Mutating a minibinder against a Collimonas arenae pentapeptide repeats family protein

The target was a pentapeptide repeats family protein from Collimonas arenae.

Target sequence: MENVNLENTDFCAANLGNIFFQSGNFEESSFSGAYLKETIFEGTLLIGTSFTNADLSNATFYLVYALGAKFVDARMENAKFMGGSFEDSDFSFANLRGSTFSADNMGGEVILCGADFSNANLEGVIFEGAIYDSDTIFPSDFSHEGHHGLTKRAP

Starting binder: MSKDDDKISRFSFFNKKGNKVVMTVTKKGDDFDLDLEVLSGNVPKDLLEDILDKFKEKVKDVKSFEEAVKIGVLLLGELSEKLQ

Here is the predicted structure of the unmutated complex.
């Protein structure tokens, strides 16, 4: 009864800062342009969810399943990504300055396989347990080979 | 029939000033209800009552639980904004 289904729900431009979303299904929902500063998504399903142009500064994504989520042009300064999966997600043009991609409390690494960081700002980003593959796209000014905290998954 | 339709959803707000509020949206039959529980901090009672009154008005013509929960989430966002 507590697994809320908010699939295909429109939260565009909503003021949702400092909210703790624990569990719940936001598959194919939109937070485009939403104010989500300091908001926490814990254990949520974010499959195909759009955060395009959202303000996610200092937000936390803990153990989320975000297959194909869209963070295009999102402001994500100092955001935290801890465990979970962002496989095939789109971070193109996102401002990820100072953010952290790290393992969860049980050592589960963040899955970034197929994620697109084209033109993202990765200045000051810290990786402490993330996995990428040959389909992951990094900005041309970011050196990912041998980078601390980033592990390439074998093909 | 009403037992199968009864639903509950919980979300929480917290901020760095120490306010923690749990919002609960329930469906019993055709009625929707919003509850706001303050776990910590100082949240003005008038503000809570205003949010609850707004929920009641906004769900008058709502038929689905998902739509009622969306309204609750947006009102939780309003509460968060006013407590910053």
């Amino acid at each position: 009864m507590e697994n809320v289904n908010l699939e295909n729900t429109d939260f565009c431009a909503a003021n949702l800062g400092n909210i703790f979303f624990q569990s719940g299904n936001f598959e194919e929902s939109s937070f485009s342009g939403a104010y989500l500063k300091e908001t926490i998504f814990e254990g949520t399903l974010l499959i195909g969810t759009s955060f395009t142009n959202a303000d996610l500064s200092n937000a936390t994504f803990y153990l989320v399943y975000a297959l194909g989520a869209k963070f295009v042009d999102a402001r994500m300064e100092n955001a935290k990504f801890m465990g979970g999966s962002f496989e095939d997600s789109d971070f193109s043009f996102a401002n990820l300055r100072g953010s952290t991609f790290s393992a969860d409390n049980m050592g589960g690494e963040v899955i970034l396989c197929g994620a697109d960081f084209s033109n993202a700002n990765l200045e000051g980003v810290i990786f402490e347990g993330a996995i990428y593959d040959s389909d992951t796209i990094f900005p041309s000014d970011f050196s990912h080979e041998g980078h601390h905290g980033l592990t390439k998954r074998a093909p | 029939m009403s037992k199968d339709d009864d639903k509950i959803s919980r979300f929480s707000f917290f901020n760095k000033k120490g306010n923690k509020v749990v919002m609960t949206v329930t469906k019993k039959g055709d009625d929707f209800d919003l509850d706001l529980e303050v776990l910590s901090g100082n949240v003005p009672k008038d503000l809570l009552e205003d949010i609850l009154d707004k929920f009641k008005e906004k769900v008058k013509d709502v038929k689905s639980f998902e739509e009622a929960v969306k309204i609750g989430v947006l009102l939780l966002g309003e509460l968060s904004e006013k407590l910053q």

All structures and binding outcomes described here were computed by a predictive model, not measured.

The first design changed K to F at position 70, in the binder's second helix, and binding was predicted to weaken sharply. The lysine had rested against target T9 and F11 and hydrogen-bonded to the backbone of target D10. A phenylalanine side chain cannot donate such a bond, but the mutant could not be placed reliably on the target, so the cause stayed uncertain. The starting binder remained the incumbent.

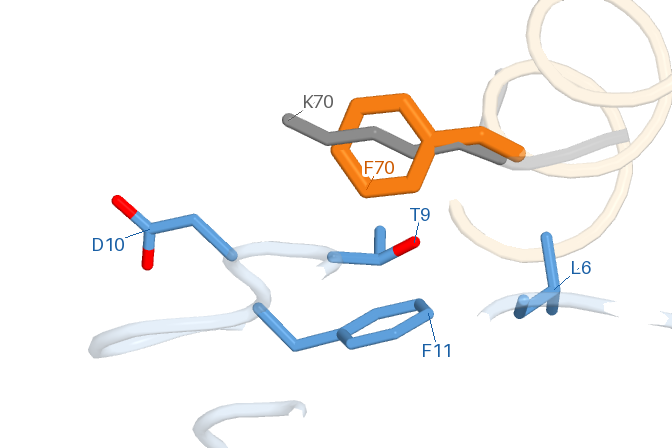
K to F at position 70, with the old side chain gray, the new one orange and target L6, T9, D10 and F11 blue. Dashes in these pictures mark polar contacts in a single prediction; only those that persist from model to model count as bonds in the text.

For S to D at position 80, farther along that helix, the computed result was weaker binding. The serine had hydrogen-bonded to the backbone of target G17. Aspartate adds a charge and lacks the hydroxyl donor, which may sit poorly beside backbone carbonyls, though there was no dependable complex to inspect. The mutation was dropped.

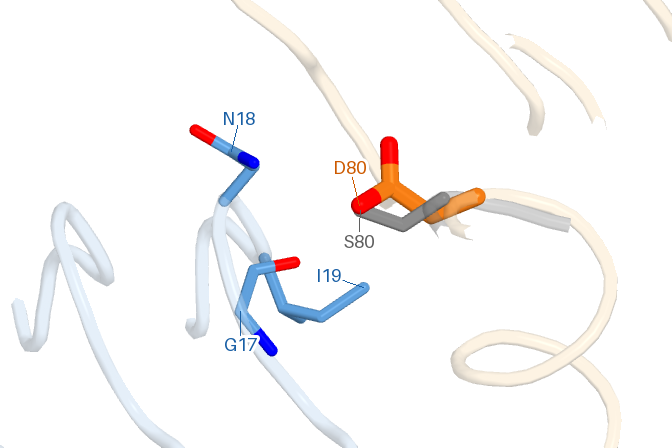
S to D at position 80, with target G17, N18 and I19.

The variant with S to G at position 12, in the first strand, probably bound better, going by the prediction, and became the incumbent. Both residues made the same main-chain hydrogen bond with target F20, which needs no side chain. Elsewhere, binder F11 reached target L6 and binder F65 reached target V4, while binder F14 left target I40. Glycine may have let the strand settle differently against the target.

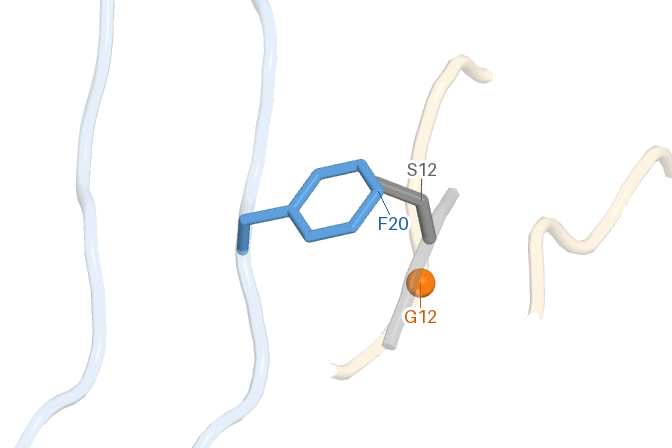
S to G at position 12, with target F20.

I'd call F to I at position 14 with E to K at position 66 a predicted winner, and both were carried forward. Isoleucine kept the strand's contact with target F20, although the backbone bond to target N18 went. On the helix, the glutamate had only grazed target N5 and L6, whereas lysine lay against both and hydrogen-bonded to the backbone of target E7. A positive charge plausibly suited this acidic stretch, but neither mutation was tested alone.

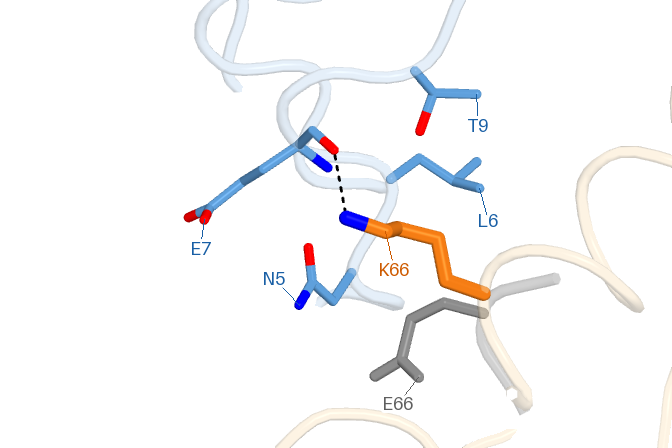
E to K at position 66, with target N5, L6, E7 and T9.

When R to I at position 10, V to F at position 69 and L to I at position 76 were introduced together, predicted binding fell steeply. Binder I10, in the loop before the first strand, still touched target Q22 but lacked the arginine's backbone bond to it. On the helix, F69 met target V4 and L6 as valine had, and I76 hardly reached target I19, where leucine had sat. Binder I14 also lost target F20, and binder V73 lost target L16, suggesting a wider disturbance. The incumbent stood.

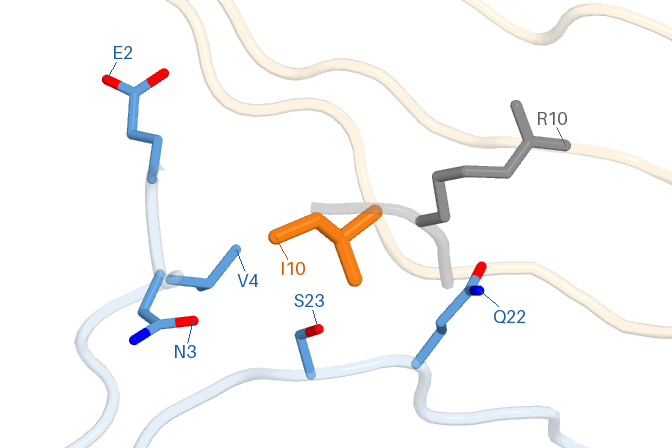
R to I at position 10, with target E2, N3, V4, Q22 and S23.

For S to F at position 9, F to T at position 13 and S to N at position 80, the calculation gave much weaker binding, and none was kept. The loop serine had no stable partner, while phenylalanine touched target V4, L6, F21, S23 and G24. Binder position 13 exchanged hydrophobic contact with target I19 for a hydrogen bond to the backbone of target N18, and binder N80 preserved the bond to target G17. However, binder R10 lost target Q22 and binder F11 lost target V4, so the new ring may have gained its contacts at its neighbours' expense.

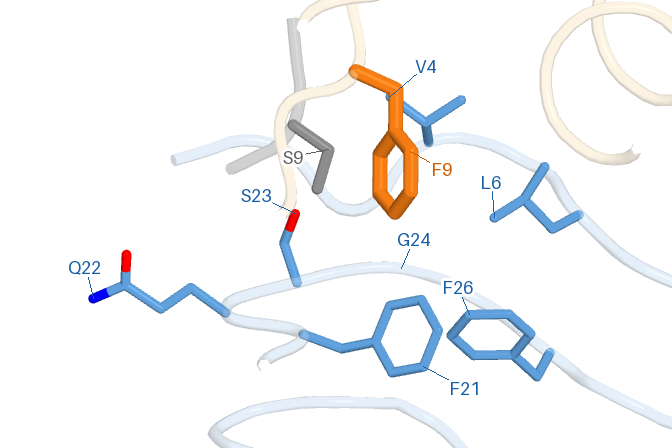
S to F at position 9, with target V4, L6, F21, S23 and G24.

The variant with G to L at position 12 and K to P at position 16 was modelled as likely to bind far worse, and was set aside. Leucine kept the backbone bond to target F20 and added contact with that residue. Proline, in the loop after the strand, removed the lysine's salt bridge to target E38. Binder R10 also came away from target Q22, and binder F11 from target L6. The added bulk, the lost charge or a stiffer loop could each have contributed.

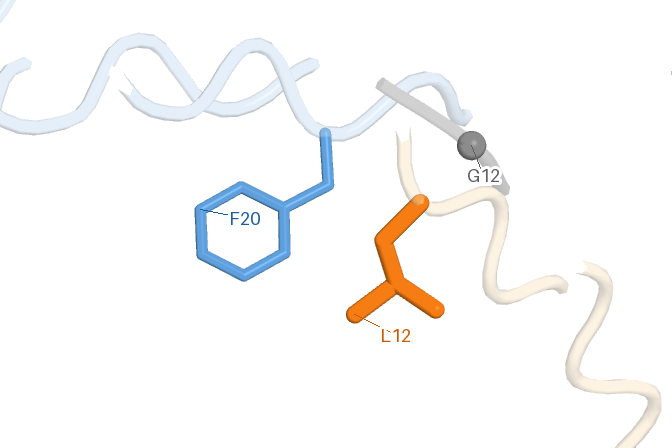
G to L at position 12, with target F20.

I'd rate F to W at position 11, F to W at position 65 and K to R at position 66 a heavy predicted loss. Binder F11 had nestled among target V4, L6 and F21, binder F65 had skimmed target V4, and binder K66 had engaged target N5, L6 and E7. Enlarging all of them around one patch might have crowded it, but no trustworthy arrangement emerged to check that. The incumbent stayed.

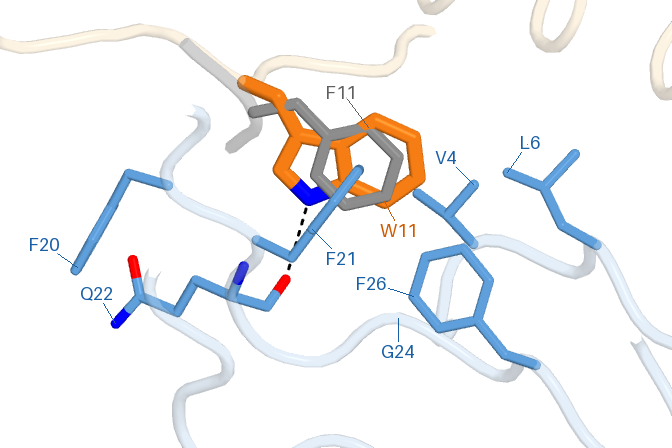
F to W at position 11, with target V4, L6, F21 and F26.

With G to V at position 12, V to I at position 21 and K to Y at position 70 in the binder, binding was expected to weaken greatly, so the incumbent held. Valine retained the backbone bond to target F20 and leaned on that residue, while position 21, in the binder's second strand, lost its faint touch there. Tyrosine reproduced the lysine's contacts with target T9, D10 and F11. These local changes explained little, but as in the design with leucine at 12, binder R10 lost target Q22 and binder F11 lost target L6.

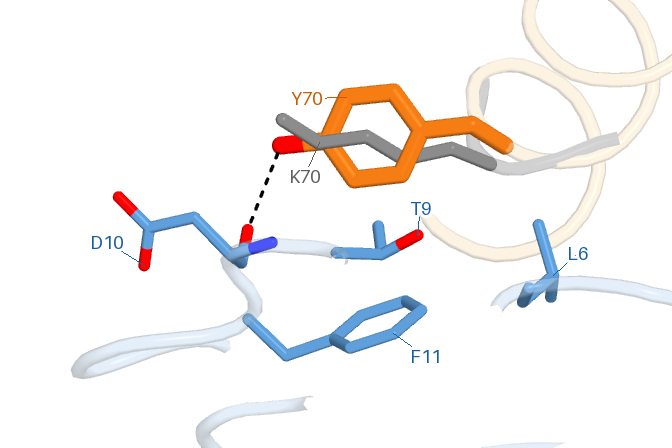
K to Y at position 70, with target L6, T9, D10 and F11.

Computed for G to L at position 77 with Q to E at position 84, binding was far weaker, and both were discarded. The helical glycine had lightly touched target N15, L16 and I19, and the terminal glutamine had hydrogen-bonded to target N18. Leucine may have lacked room, and glutamate gives up the amide donor. Without a credible bound structure, both ideas remained conjecture.

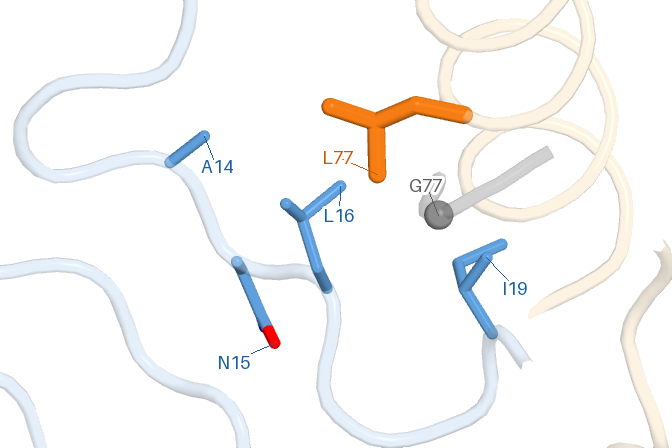
G to L at position 77, with target A14, N15, L16 and I19.

The variant with only R to E at position 10 probably bound much worse, according to the model, and was not retained. Arginine had lain against target Q22 and paired with its backbone, whereas glutamate touched target E2 instead. New hydrogen bonds appeared from binder S9 and I14, but binder F11 lost target L6 and binder V69 lost target V4. I suspect that reversing the charge near an acidic target residue unsettled this end of the interface.

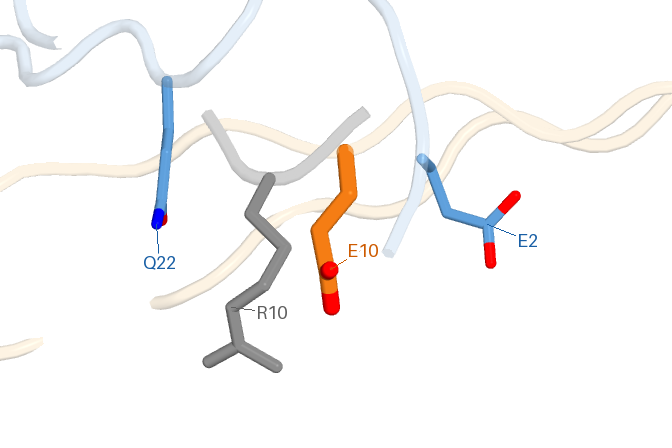
R to E at position 10, with target E2 and Q22.

I'd call L to A at position 76 a loser by a wide predicted margin, leaving the incumbent in place. Leucine had covered target I19, which alanine scarcely reached. Binder R10 again lost target Q22 and binder F11 lost target L6, despite gains at binder I14 and L74. Since this mutation came alone, it suggested that the helix needed a nonpolar side chain with enough reach here.

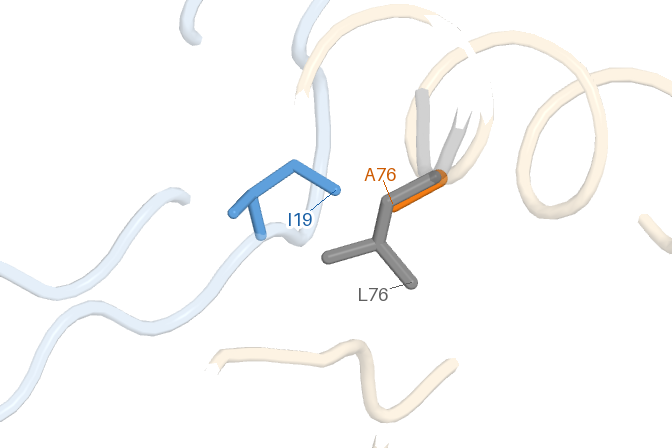
L to A at position 76, with target I19.

Once F to L at position 13, V to L at position 69 and V to I at position 73 were introduced, binding was predicted to improve, and this design became the incumbent. Binder L13 only brushed target I19, where phenylalanine had rested, but binder I14 regained its backbone bond to target N18 and binder N15 settled against that same residue. On the helix, L69 kept target V4 and L6, and I73 added target L6 to the valine's contacts with target F11, L16 and F21. Modest aliphatic growth on the helix and less bulk on the strand may have improved the fit, though the credit could not be divided.

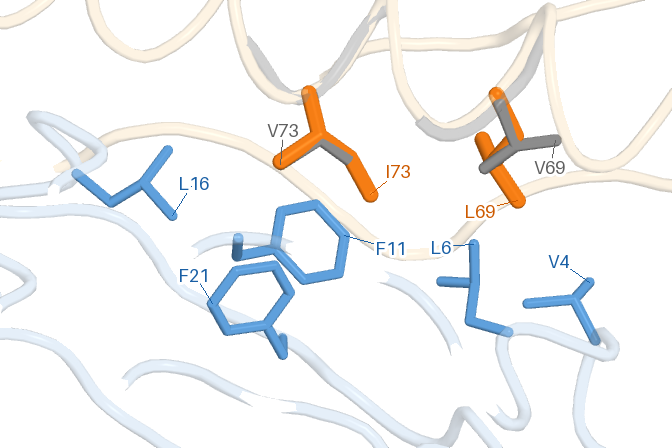
V to I at position 73 and V to L at position 69, with target V4, L6, F11, L16 and F21.

For F to Y at position 11 with L to T at position 13, the computed outcome was much weaker binding, and the incumbent was kept. Tyrosine held the phenylalanine's contacts, extended to target S23, G24 and F26, and hydrogen-bonded to the backbone of target S23. Yet the main-chain bond with target F20 moved from binder G12 to T13, and the one with target N18 moved from binder I14 to N15. The strand had apparently slipped by a residue, which may have outweighed the added contacts.

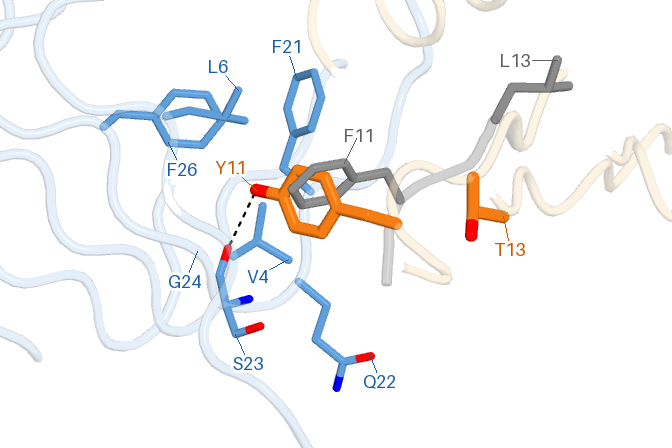
F to Y at position 11 and L to T at position 13, with target V4, L6, F21, S23, G24 and F26.

The variant with G to S at position 12, L to M at position 13 and K to Y at position 16 probably bound far worse, as modelled, and went no further. Serine kept the backbone bond to target F20, and methionine made fuller contact with target I19 than leucine had. Tyrosine, being uncharged, could not replace the salt bridge to target E38, and binder R10 lost its backbone bond to target Q22. The result fitted the earlier preference for glycine over serine without isolating it.

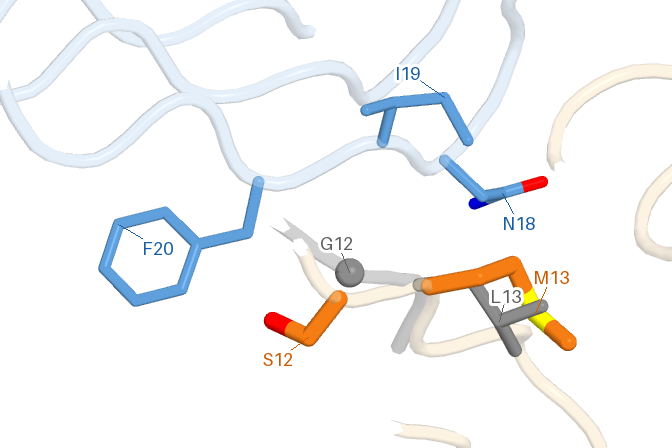
G to S at position 12 and L to M at position 13, with target N18, I19 and F20.

I'd judge F to M at position 11, I to V at position 73 and L to Y at position 76 a large predicted setback, and the incumbent was unchanged. Binder M11 and V73 both lost target L6 while keeping their other partners, and tyrosine still lay against target I19. Binder L69 also lost target V4, and binder R10 its backbone bond to target Q22. Thinner packing around target V4 and L6 was a plausible cause.

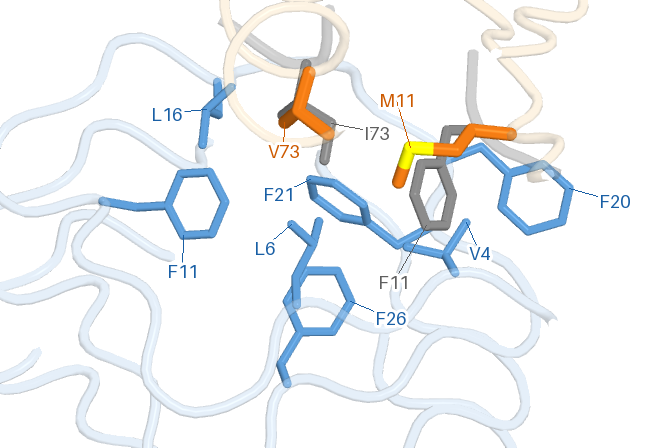
I to V at position 73 and F to M at position 11, with target V4, L6, F11, L16 and F21.

The best design overall was the thirteenth, with a confidently modelled interface and far better predicted binding than the start. It carried S to G at position 12, F to L at 13, F to I at 14, E to K at 66, V to L at 69 and V to I at 73.

Final binder: MSKDDDKISRFGLINKKGNKVVMTVTKKGDDFDLDLEVLSGNVPKDLLEDILDKFKEKVKDVKSFKEALKIGILLLGELSEKLQ

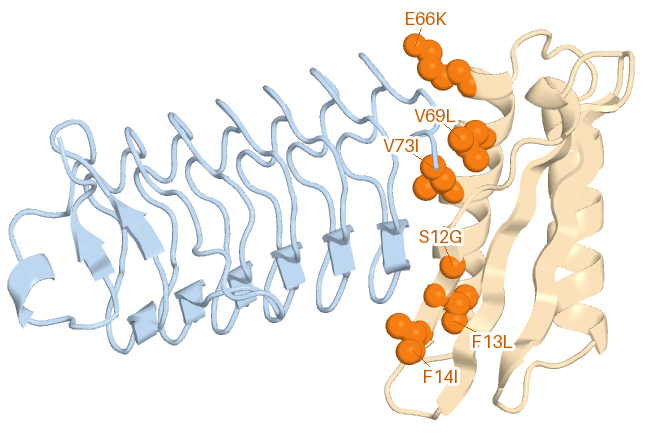
The whole final complex, with the target pale blue, the binder pale orange and side chains that differ from the start as orange spheres.

The predictions favored a binder that paired its backbone with target Q22, F20 and N18 through binder positions 10, 12 and 14. Arginine was preferred to glutamate at 10 and glycine to serine at 12, while isoleucine at 14 lay against target F20 and lysine at 16 formed a salt bridge with target E38. They also favored closely fitted nonpolar side chains, binder F11, L69 and I73, over the patch of target V4, L6, F11, L16 and F21, with binder L76 reaching target I19. Around that core, lysines at 66 and 70 and serine at 80 supplied hydrogen bonds to the target backbone.

The clearest things to avoid, each predicted to hurt on its own, were an acidic residue at binder position 10 or 80, phenylalanine at 70 and alanine at 76. Larger aromatics at 11 or 69, bulk at 9, 12 or 77, threonine at 13 and loss of the lysine at 16 were disfavored only in combinations. Added contacts did not rescue designs that lost the backbone pairing at position 10, so the predictions favored small adjustments in packing that left the strand in register.